Editing a nanobody against a YCII-related domain-containing protein

The target, a YCII-related domain-containing protein from a Myxococcales bacterium (possibly one domain of it): MADFMFLYRASAEANQRAMGTPEAARASMQAFMTWIQELERKGHVKDYGQPLDRAGKVVRGPGVATDGPFTELKDLVLGFTLIQAESLEEAARLAEGCPMLQGEASVEVRPIAQANY

The starting nanobody, numbered sequentially along its chain: EVQLLESGGGLVQAGDSLRLSCAASGRLFGFFTMGWFRQAPGKEREFVAAISRSDGSTYYADSVKGRFTISRDNAKNTVYLQMNSLKPEDTAIYYCAAAAYEGGDLRLFEDYVQYWGQGTQVTVSS

This is the structural model for those sequences.
């Protein structure tokens, strides 16, 4: 088993469509919860992660910071989940079930580097 | 599935304090803005307080402002309502509520509520 980070990404417009009305927000959250709980039942979830706020700063050096997320990208990281799987290929297959993909979001799957201490 | 369970209600005298608790089941508590509503006999359920999932900001109904304080403990999956200087008109069933709501205007919170608790009775006598 190796560890992988799922990074949930979407444009502000896609997130608004998914979360910007009561009906959409309830449906989107329910679908996500159903999917992630199934991954947990199968033993793939190490940490459910957290949602990330849209506010932020990009710091490039001492006294060099700008408001907001990295501005060269059109989408934001909305949250993360820590996953375990046998390979990157398996982790990517698990991510294919994410309901956010139907709403023009993406799941970026990154292997977590092992640290030797 | 999130389940919400309120506790801490009871019978008290005017001027007393009570603290309500709402324990949430499940690992996704931090994904929800949390709030409290109340319903007195013969009246519509009304908003009491909310606390944002994102920055912990709070919003209160005018009738409880300055007397009630909402707080949350994400490590315990619990939201609290500290009720001070209780009045007979605070008598109601108090409901815990959860919503996946990111908006800055917590007055809209009720429309987004996805999960409700079963309620706990608070009775304030003269």
């Amino acid at each position: 088993m190796a560890d992988f980070m799922f990074l949930y990404r979407a444009s502000a417009e896609a997130n608004q469509r998914a979360m910007g009305t009561p009906e959409a927000a309830r449906a989107s959250m329910q679908a996500f919860m159903t999917w992630i709980q199934e991954l947990e039942r199968k033993g793939h979830v190490k940490d459910y992660g957290q949602p990330l706020d849209r506010a932020g700063k990009v710091v490039r050096g001492p006294g060099v910071a700008t408001d907001g997320p990295f501005t060269e990208l059109k989408d934001l990281v909305l949250g993360f989940t820590l996953i375990q799987a046998e390979s990157l290929e398996e982790a990517a297959r698990l991510a294919e079930g994410c309901p956010m993909l139907q709403g023009e979001a993406s799941v970026e799957v990154r292997p977590i580097a092992q640290a030797n201490y | 599935e999130v389940q919400l369970l309120e506790s801490g209600g009871g019978l008290v005298q005017a001027g007393d304090s009570l603290r309500l608790s709402c324990a949430a089941s499940g690992r996704l508590f931090g994904f929800f803005t949390m709030g409290w509503f109340r319903q007195a006999p013969g009246k519509e359920r009304e908003f009491v307080a909310a606390i944002s999932r994102s920055d912990g900001s709070t919003y209160y109904a005018d009738s409880v402002k300055g007397r009630f304080t909402i707080s949350r403990d994400n490590a315990k999956n619990t939201v609290y309502l500290q009720m001070n200087s209780l009045k007979p008109e605070d008598t109601a069933i108090y409901y815990c509520a959860a919503a996946a709501y990111e908006g800055g205007d917590l007055r809209l919170f009720e429309d987004y509520v996805q999960y409700w608790g079963q309620g706990t009775q608070v009775t304030v006598s003269s």

All structures and effects on binding are computed predictions, not measurements.

Round 1. The p.Tyr112Leu variant is predicted to bind far less avidly than the reference, here the starting design. In CDR3, Tyr112 hydrogen-bonds to the backbone of target Gly20 and lies against Thr21, Pro22 and Ala25. Leucine has neither ring nor hydroxyl, and the variant cannot be placed reliably on the target. Tyrosine stays.

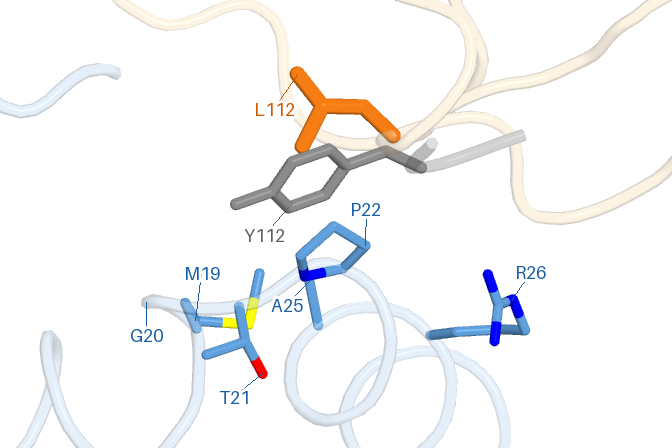
The site of p.Tyr112Leu by target Gly20, Thr21, Pro22 and Ala25, with the old side chain gray, the new orange and target residues blue. Throughout, dashed lines are the polar contacts of just the one model drawn; the text follows the consensus of the predictions, so the two can differ.

Round 2. Given p.Gly30Asn and p.Gln114Met, the variant is expected to surpass the reference in binding. In CDR1, Gly30 only grazes target Pro51, whereas Asn30 hydrogen-bonds to target Gln50. In CDR3, Met114 keeps glutamine's contact with target Arg26 and extends to Met29 and Gln30, plausibly because a flexible, nonpolar chain suits this helical face. Binder Ala100 and Tyr115 also gain contact with target Ala25 and Met33, respectively. The edits share the credit, and the variant becomes the reference.

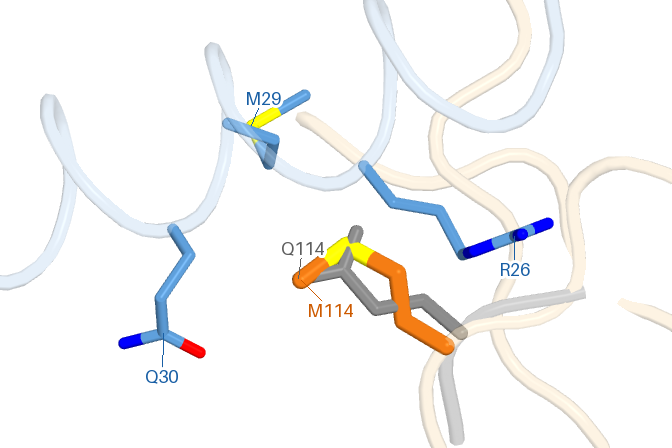
The p.Gln114Met edit beside target Arg26, Met29 and Gln30.

Round 3. In the p.Tyr115His variant, predicted recognition of the target is poorer. Tyr115 of CDR3 hydrogen-bonds to target Gln30 and rests against Met33, while histidine only brushes Met33. The smaller, more polar ring probably covers too little of the helix, and the edit is dropped.

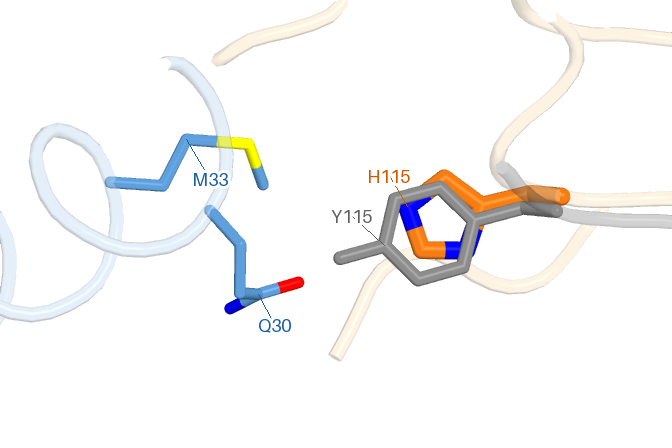
The p.Tyr115His edit beside target Gln30 and Met33.

Round 4. Introducing p.Met114Ser greatly decreases predicted affinity. Serine still meets target Arg26 but no longer Met29 or Gln30, and binder Ala100 and Glu102 lose their contacts with target Ala25 and Met19. A long side chain here appears to help seat the rest of CDR3, so methionine stays.

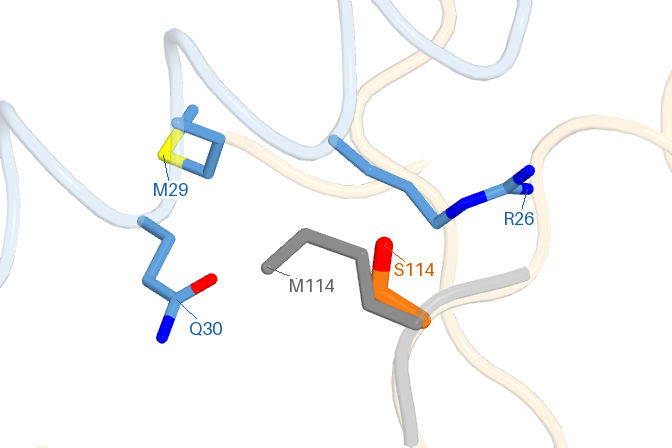
The p.Met114Ser edit beside target Arg26, Met29 and Gln30.

Round 5. Carrying p.Tyr112Lys, the binder is predicted to underperform the reference by a wide margin. Lysine loses the hydrogen bond and merely skims target Gly20 and Pro22, while binder Ala100, Glu102 and Asp111 also lose contacts. Like leucine, it seems unable to replace a flat ring tipped with a hydroxyl, and it is discarded.

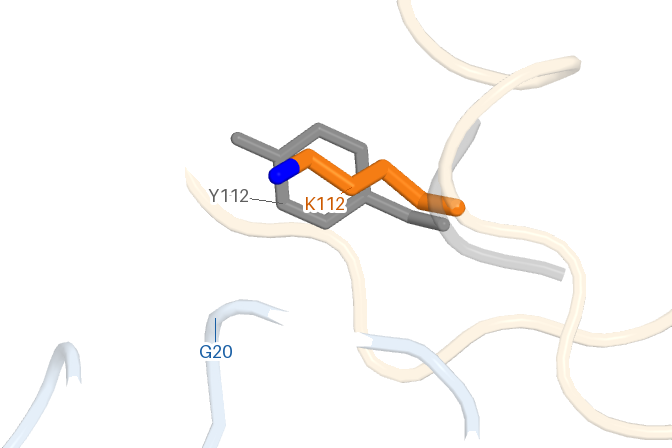
The p.Tyr112Lys edit near target Gly20, with the old binder superimposed on the new pose.

Round 6. With p.Phe32Gly, the binder is expected to bind far less readily. Its CDR1 Phe32 sits against target Met29 and Met33, whose sulfur-bearing chains are good partners for an aromatic ring. Glycine removes the ring and may loosen the loop, and no dependable binding pose emerges. Phenylalanine stays.

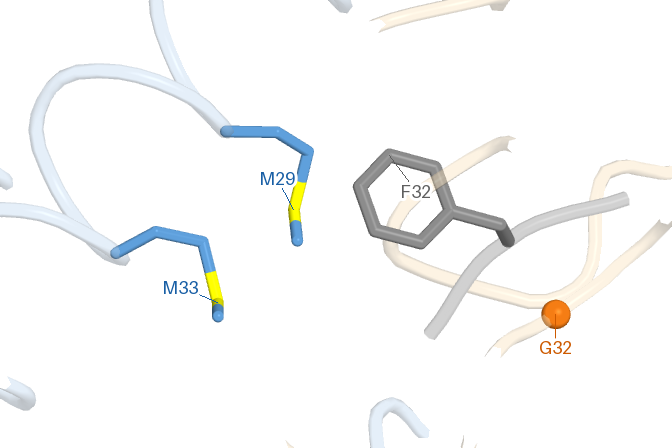
The site of p.Phe32Gly beside target Met29 and Met33.

Round 7. The p.Leu28Phe variant is predicted to bind more avidly than the reference. Leu28 of CDR1 contacts target Met33 and Tyr48, and phenylalanine keeps both while reaching Gln37. A broader hydrophobic side chain may fit this patch better. The variant becomes the reference.

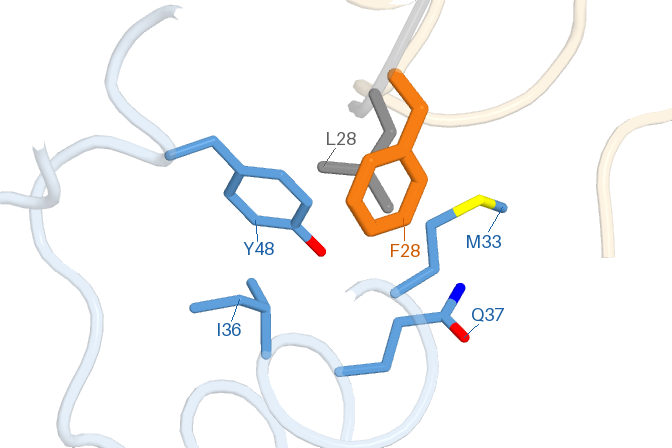
The p.Leu28Phe edit among target Met33, Ile36, Gln37 and Tyr48.

Round 8. Given p.Phe28Trp, the variant is expected to roughly equal the reference in binding. Tryptophan holds target Met33 but gives up Gln37 and Tyr48, and binder Tyr115 loses Met33. Binder Asn30 gains a hydrogen bond to the target Gly49 backbone, while binder Asp55 nears the like-charged target Asp53. These shifts may cancel, and the Gln37 contact looks dispensable. Phe28 stays.

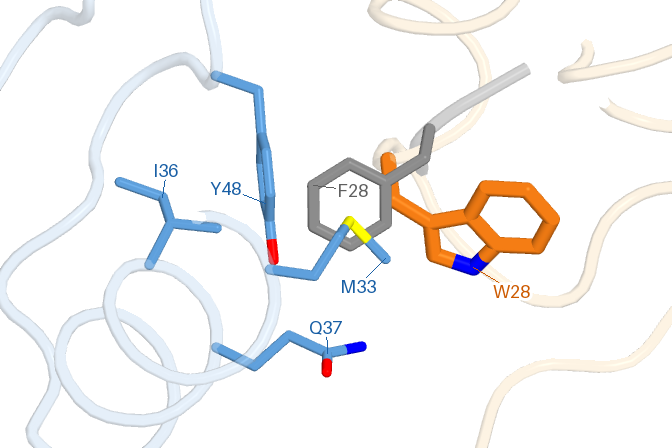
The p.Phe28Trp edit among target Met33, Ile36, Gln37 and Tyr48.

Round 9. In the p.Tyr115Trp variant, predicted recognition is essentially intact. Tryptophan loses the hydrogen bond to target Gln30 and touches that residue and Met33 only lightly. Since histidine fares worse, ring size may matter more than the bond, though the contacts do not settle this. The reference is unchanged.

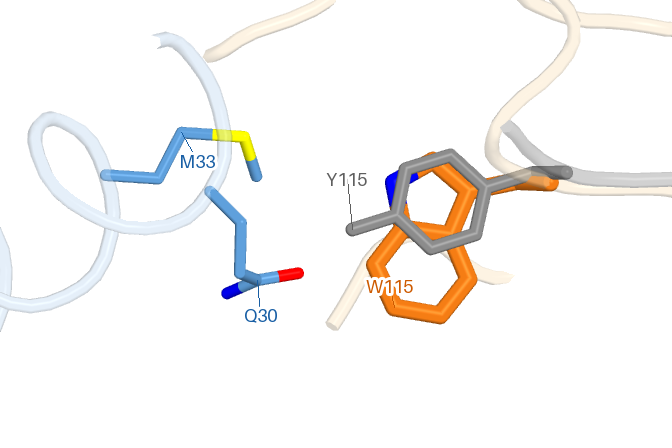
The p.Tyr115Trp edit beside target Gln30 and Met33.

Round 10. Introducing p.Asp55Asn leaves predicted affinity about the same. Asp55 of CDR2 has no lasting target contact, and asparagine just grazes target Asp53. Binder Asn30 recovers its hydrogen bond to target Gln50, absent in the current reference. Removing a charge this peripheral seems to matter little, and the edit is not kept.

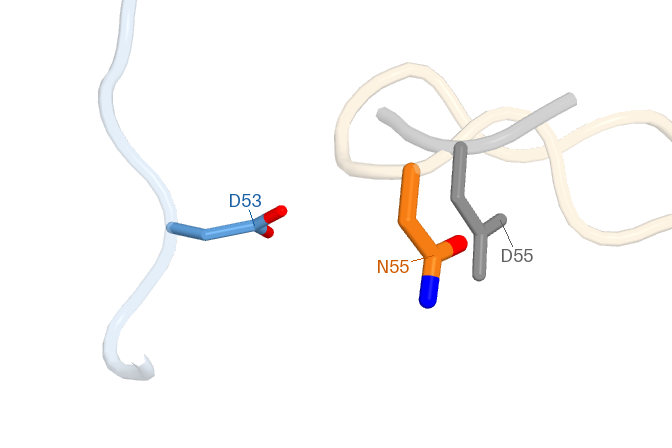
The p.Asp55Asn edit near target Asp53.

Round 11. Carrying p.Phe31Ile and p.Ala100Gly, the binder is predicted to underperform the reference. Phe31 of CDR1 spans target Met29, Phe32, Tyr48 and Pro51, whereas isoleucine reaches only Pro51. Ala100 of CDR3 lies against target Ala25 and Met29, whereas glycine scarcely meets Met29. Binder Asn30 and Ser54 also lose contacts, and new ones from Arg27 and Tyr101 do not compensate. Both edits remove nonpolar surface, so either could be responsible, and neither is kept.

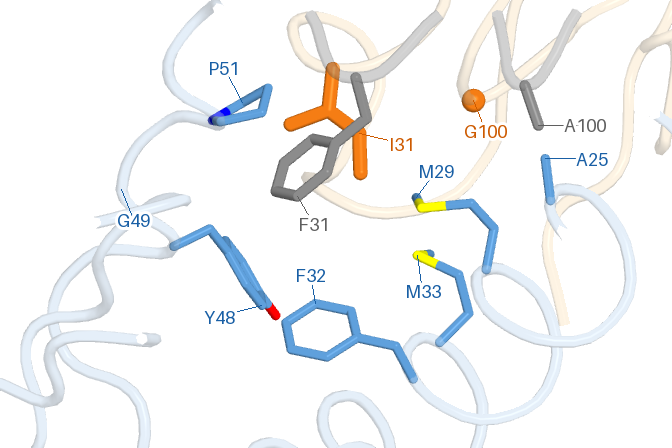
The p.Phe31Ile and p.Ala100Gly edits among target Ala25, Met29, Phe32, Tyr48 and Pro51.

Round 12. With p.Phe31Tyr, the binder is expected to bind much as before. The ring still meets target Met29, Phe32 and Pro51, and the residue now hydrogen-bonds to the target Tyr48 backbone. Burying a hydroxyl costs it its bonds to water, which may offset the gain. Phe31 stays.

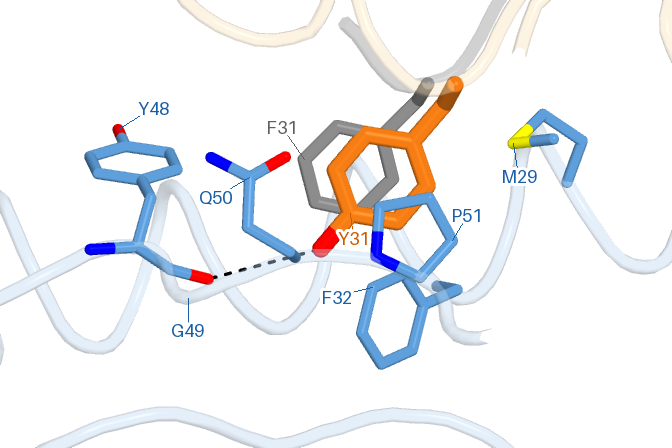
The p.Phe31Tyr edit among target Met29, Phe32, Tyr48 and Pro51.

Round 13. The variant with p.Phe28Ile and p.Phe31Leu is predicted to bind less avidly than the reference. Ile28 keeps target Met33 and Tyr48 but not Gln37, and Leu31 keeps target Met29 and Phe32 but not Tyr48 or Pro51. Hydrophobicity without the breadth of a ring seems insufficient, although the edits cannot be judged separately. Both are dropped.

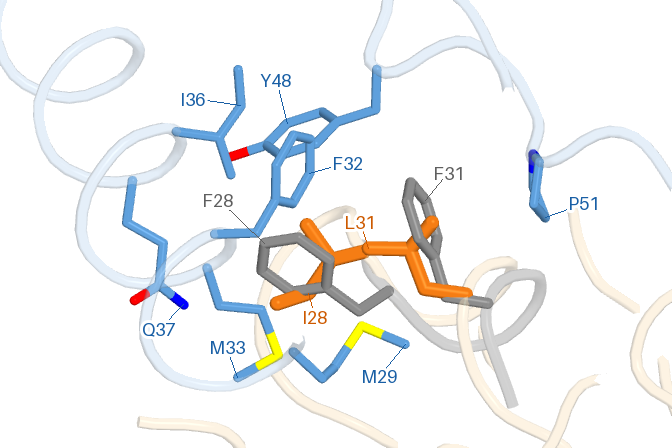
The p.Phe28Ile and p.Phe31Leu edits among target Met29, Phe32, Met33, Gln37, Tyr48 and Pro51.

Round 14. Given p.Phe28Ser and p.Tyr112His, the variant is expected to fall short of the reference in binding. Ser28 touches target Met33 and Tyr48 but misses Gln37. His112 retains only target Pro22, losing the Gly20 hydrogen bond. Elsewhere, binder Glu1, Phe31 and Tyr101 gain contacts while binder Phe32, Arg53 and Ser54 lose some. Either smaller side chain could explain the decline, and neither is kept.

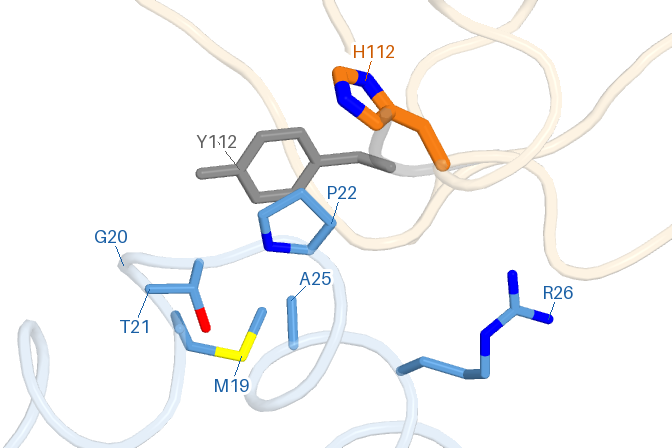
The p.Tyr112His edit beside target Gly20, Thr21, Pro22 and Ala25.

Round 15. In the p.Asp55Arg variant, predicted recognition is largely intact. Arginine could in principle pair with target Asp53, but like aspartate it forms no persistent contact. Position 55 appears too far out for charge to matter, and the reference stands.

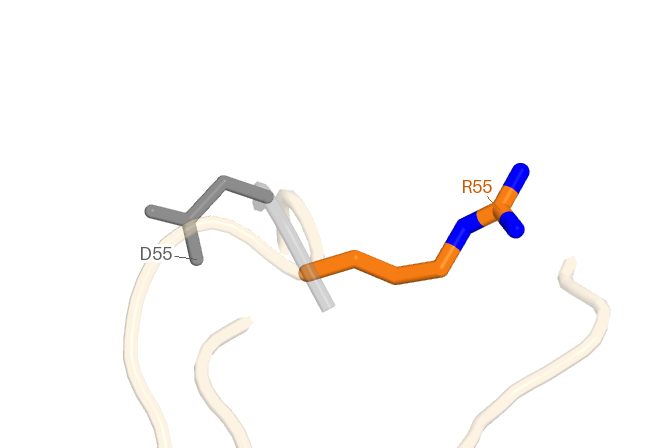
The p.Asp55Arg edit, with no target residue near enough to draw.

Round 16. Introducing p.Ser54Asp leaves predicted affinity roughly unchanged. Ser54 of CDR2 hydrogen-bonds to target Asp53, and aspartate stays in contact but trades that bond for neighboring negative charges. Water may screen the repulsion, or the returning bond from binder Asn30 to target Gln50 may offset it. Serine stays.

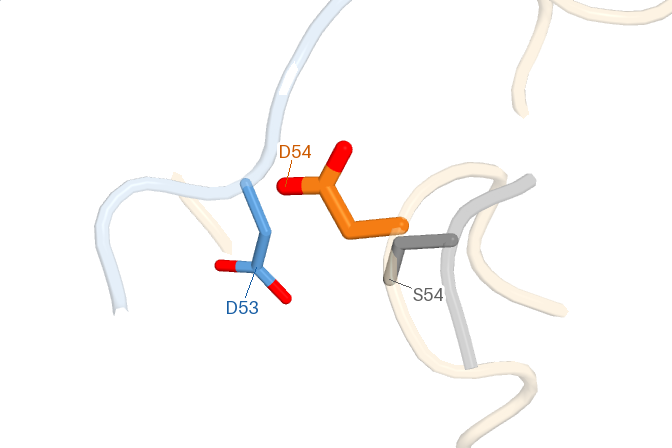
The p.Ser54Asp edit beside target Asp53.

Round 17. Carrying p.Phe28Tyr, the binder is predicted to underperform the reference. Tyrosine preserves the contacts with target Met33, Gln37 and Tyr48 and adds a hydrogen bond to Gln37. Binder Tyr115 loses target Met33, but that also happens with Trp28 at no apparent cost, so the contacts do not explain the decline. The edit is dropped.

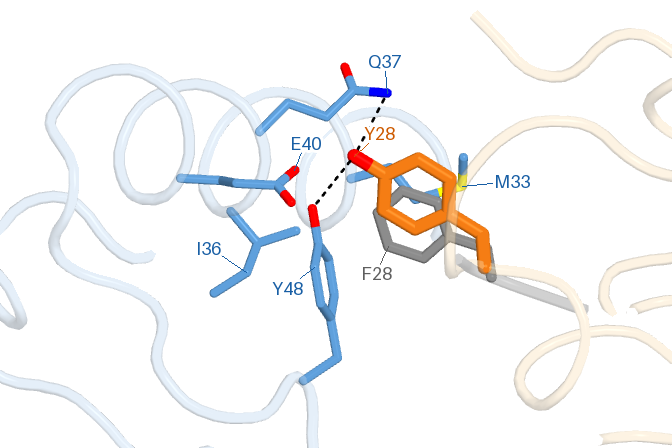
The p.Phe28Tyr edit among target Met33, Ile36, Gln37, Glu40 and Tyr48.

The best design is the reference from round 7, carrying p.Leu28Phe, p.Gly30Asn and p.Gln114Met. It is predicted to bind far better than the start, with moderate confidence in the modelled interface.

Its sequence: EVQLLESGGGLVQAGDSLRLSCAASGRFFNFFTMGWFRQAPGKEREFVAAISRSDGSTYYADSVKGRFTISRDNAKNTVYLQMNSLKPEDTAIYYCAAAAYEGGDLRLFEDYVMYWGQGTQVTVSS

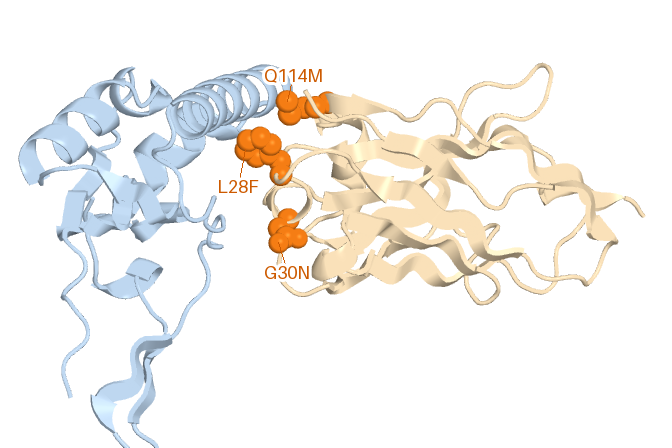
The final complex, with the target pale blue, the binder pale orange and side chains that differ from the start as orange spheres.

Against this target, the predictions favor aromatic rings in CDR1, covering the patch around target Met29, Met33, Tyr48 and Pro51. That means phenylalanine or tryptophan at binder position 28, phenylalanine or tyrosine at 31, and phenylalanine at 32. In CDR3, they favor Tyr112 against the target stretch from Gly20 to Ala25, a long nonpolar Met114 along the helix, and a large ring at 115. Binder Asn30 and Ala100 are reasonable to keep, though neither is tested alone, as is the unedited salt bridge from binder Arg27 to target Glu40. Binder positions 54 and 55 tolerate the charge changes tried without benefiting.

The predictions disfavor leucine or lysine at 112, glycine at 32, serine at 114, histidine at 115 and tyrosine at 28. They reward preserved aromatic and nonpolar coverage more consistently than an extra hydrogen bond.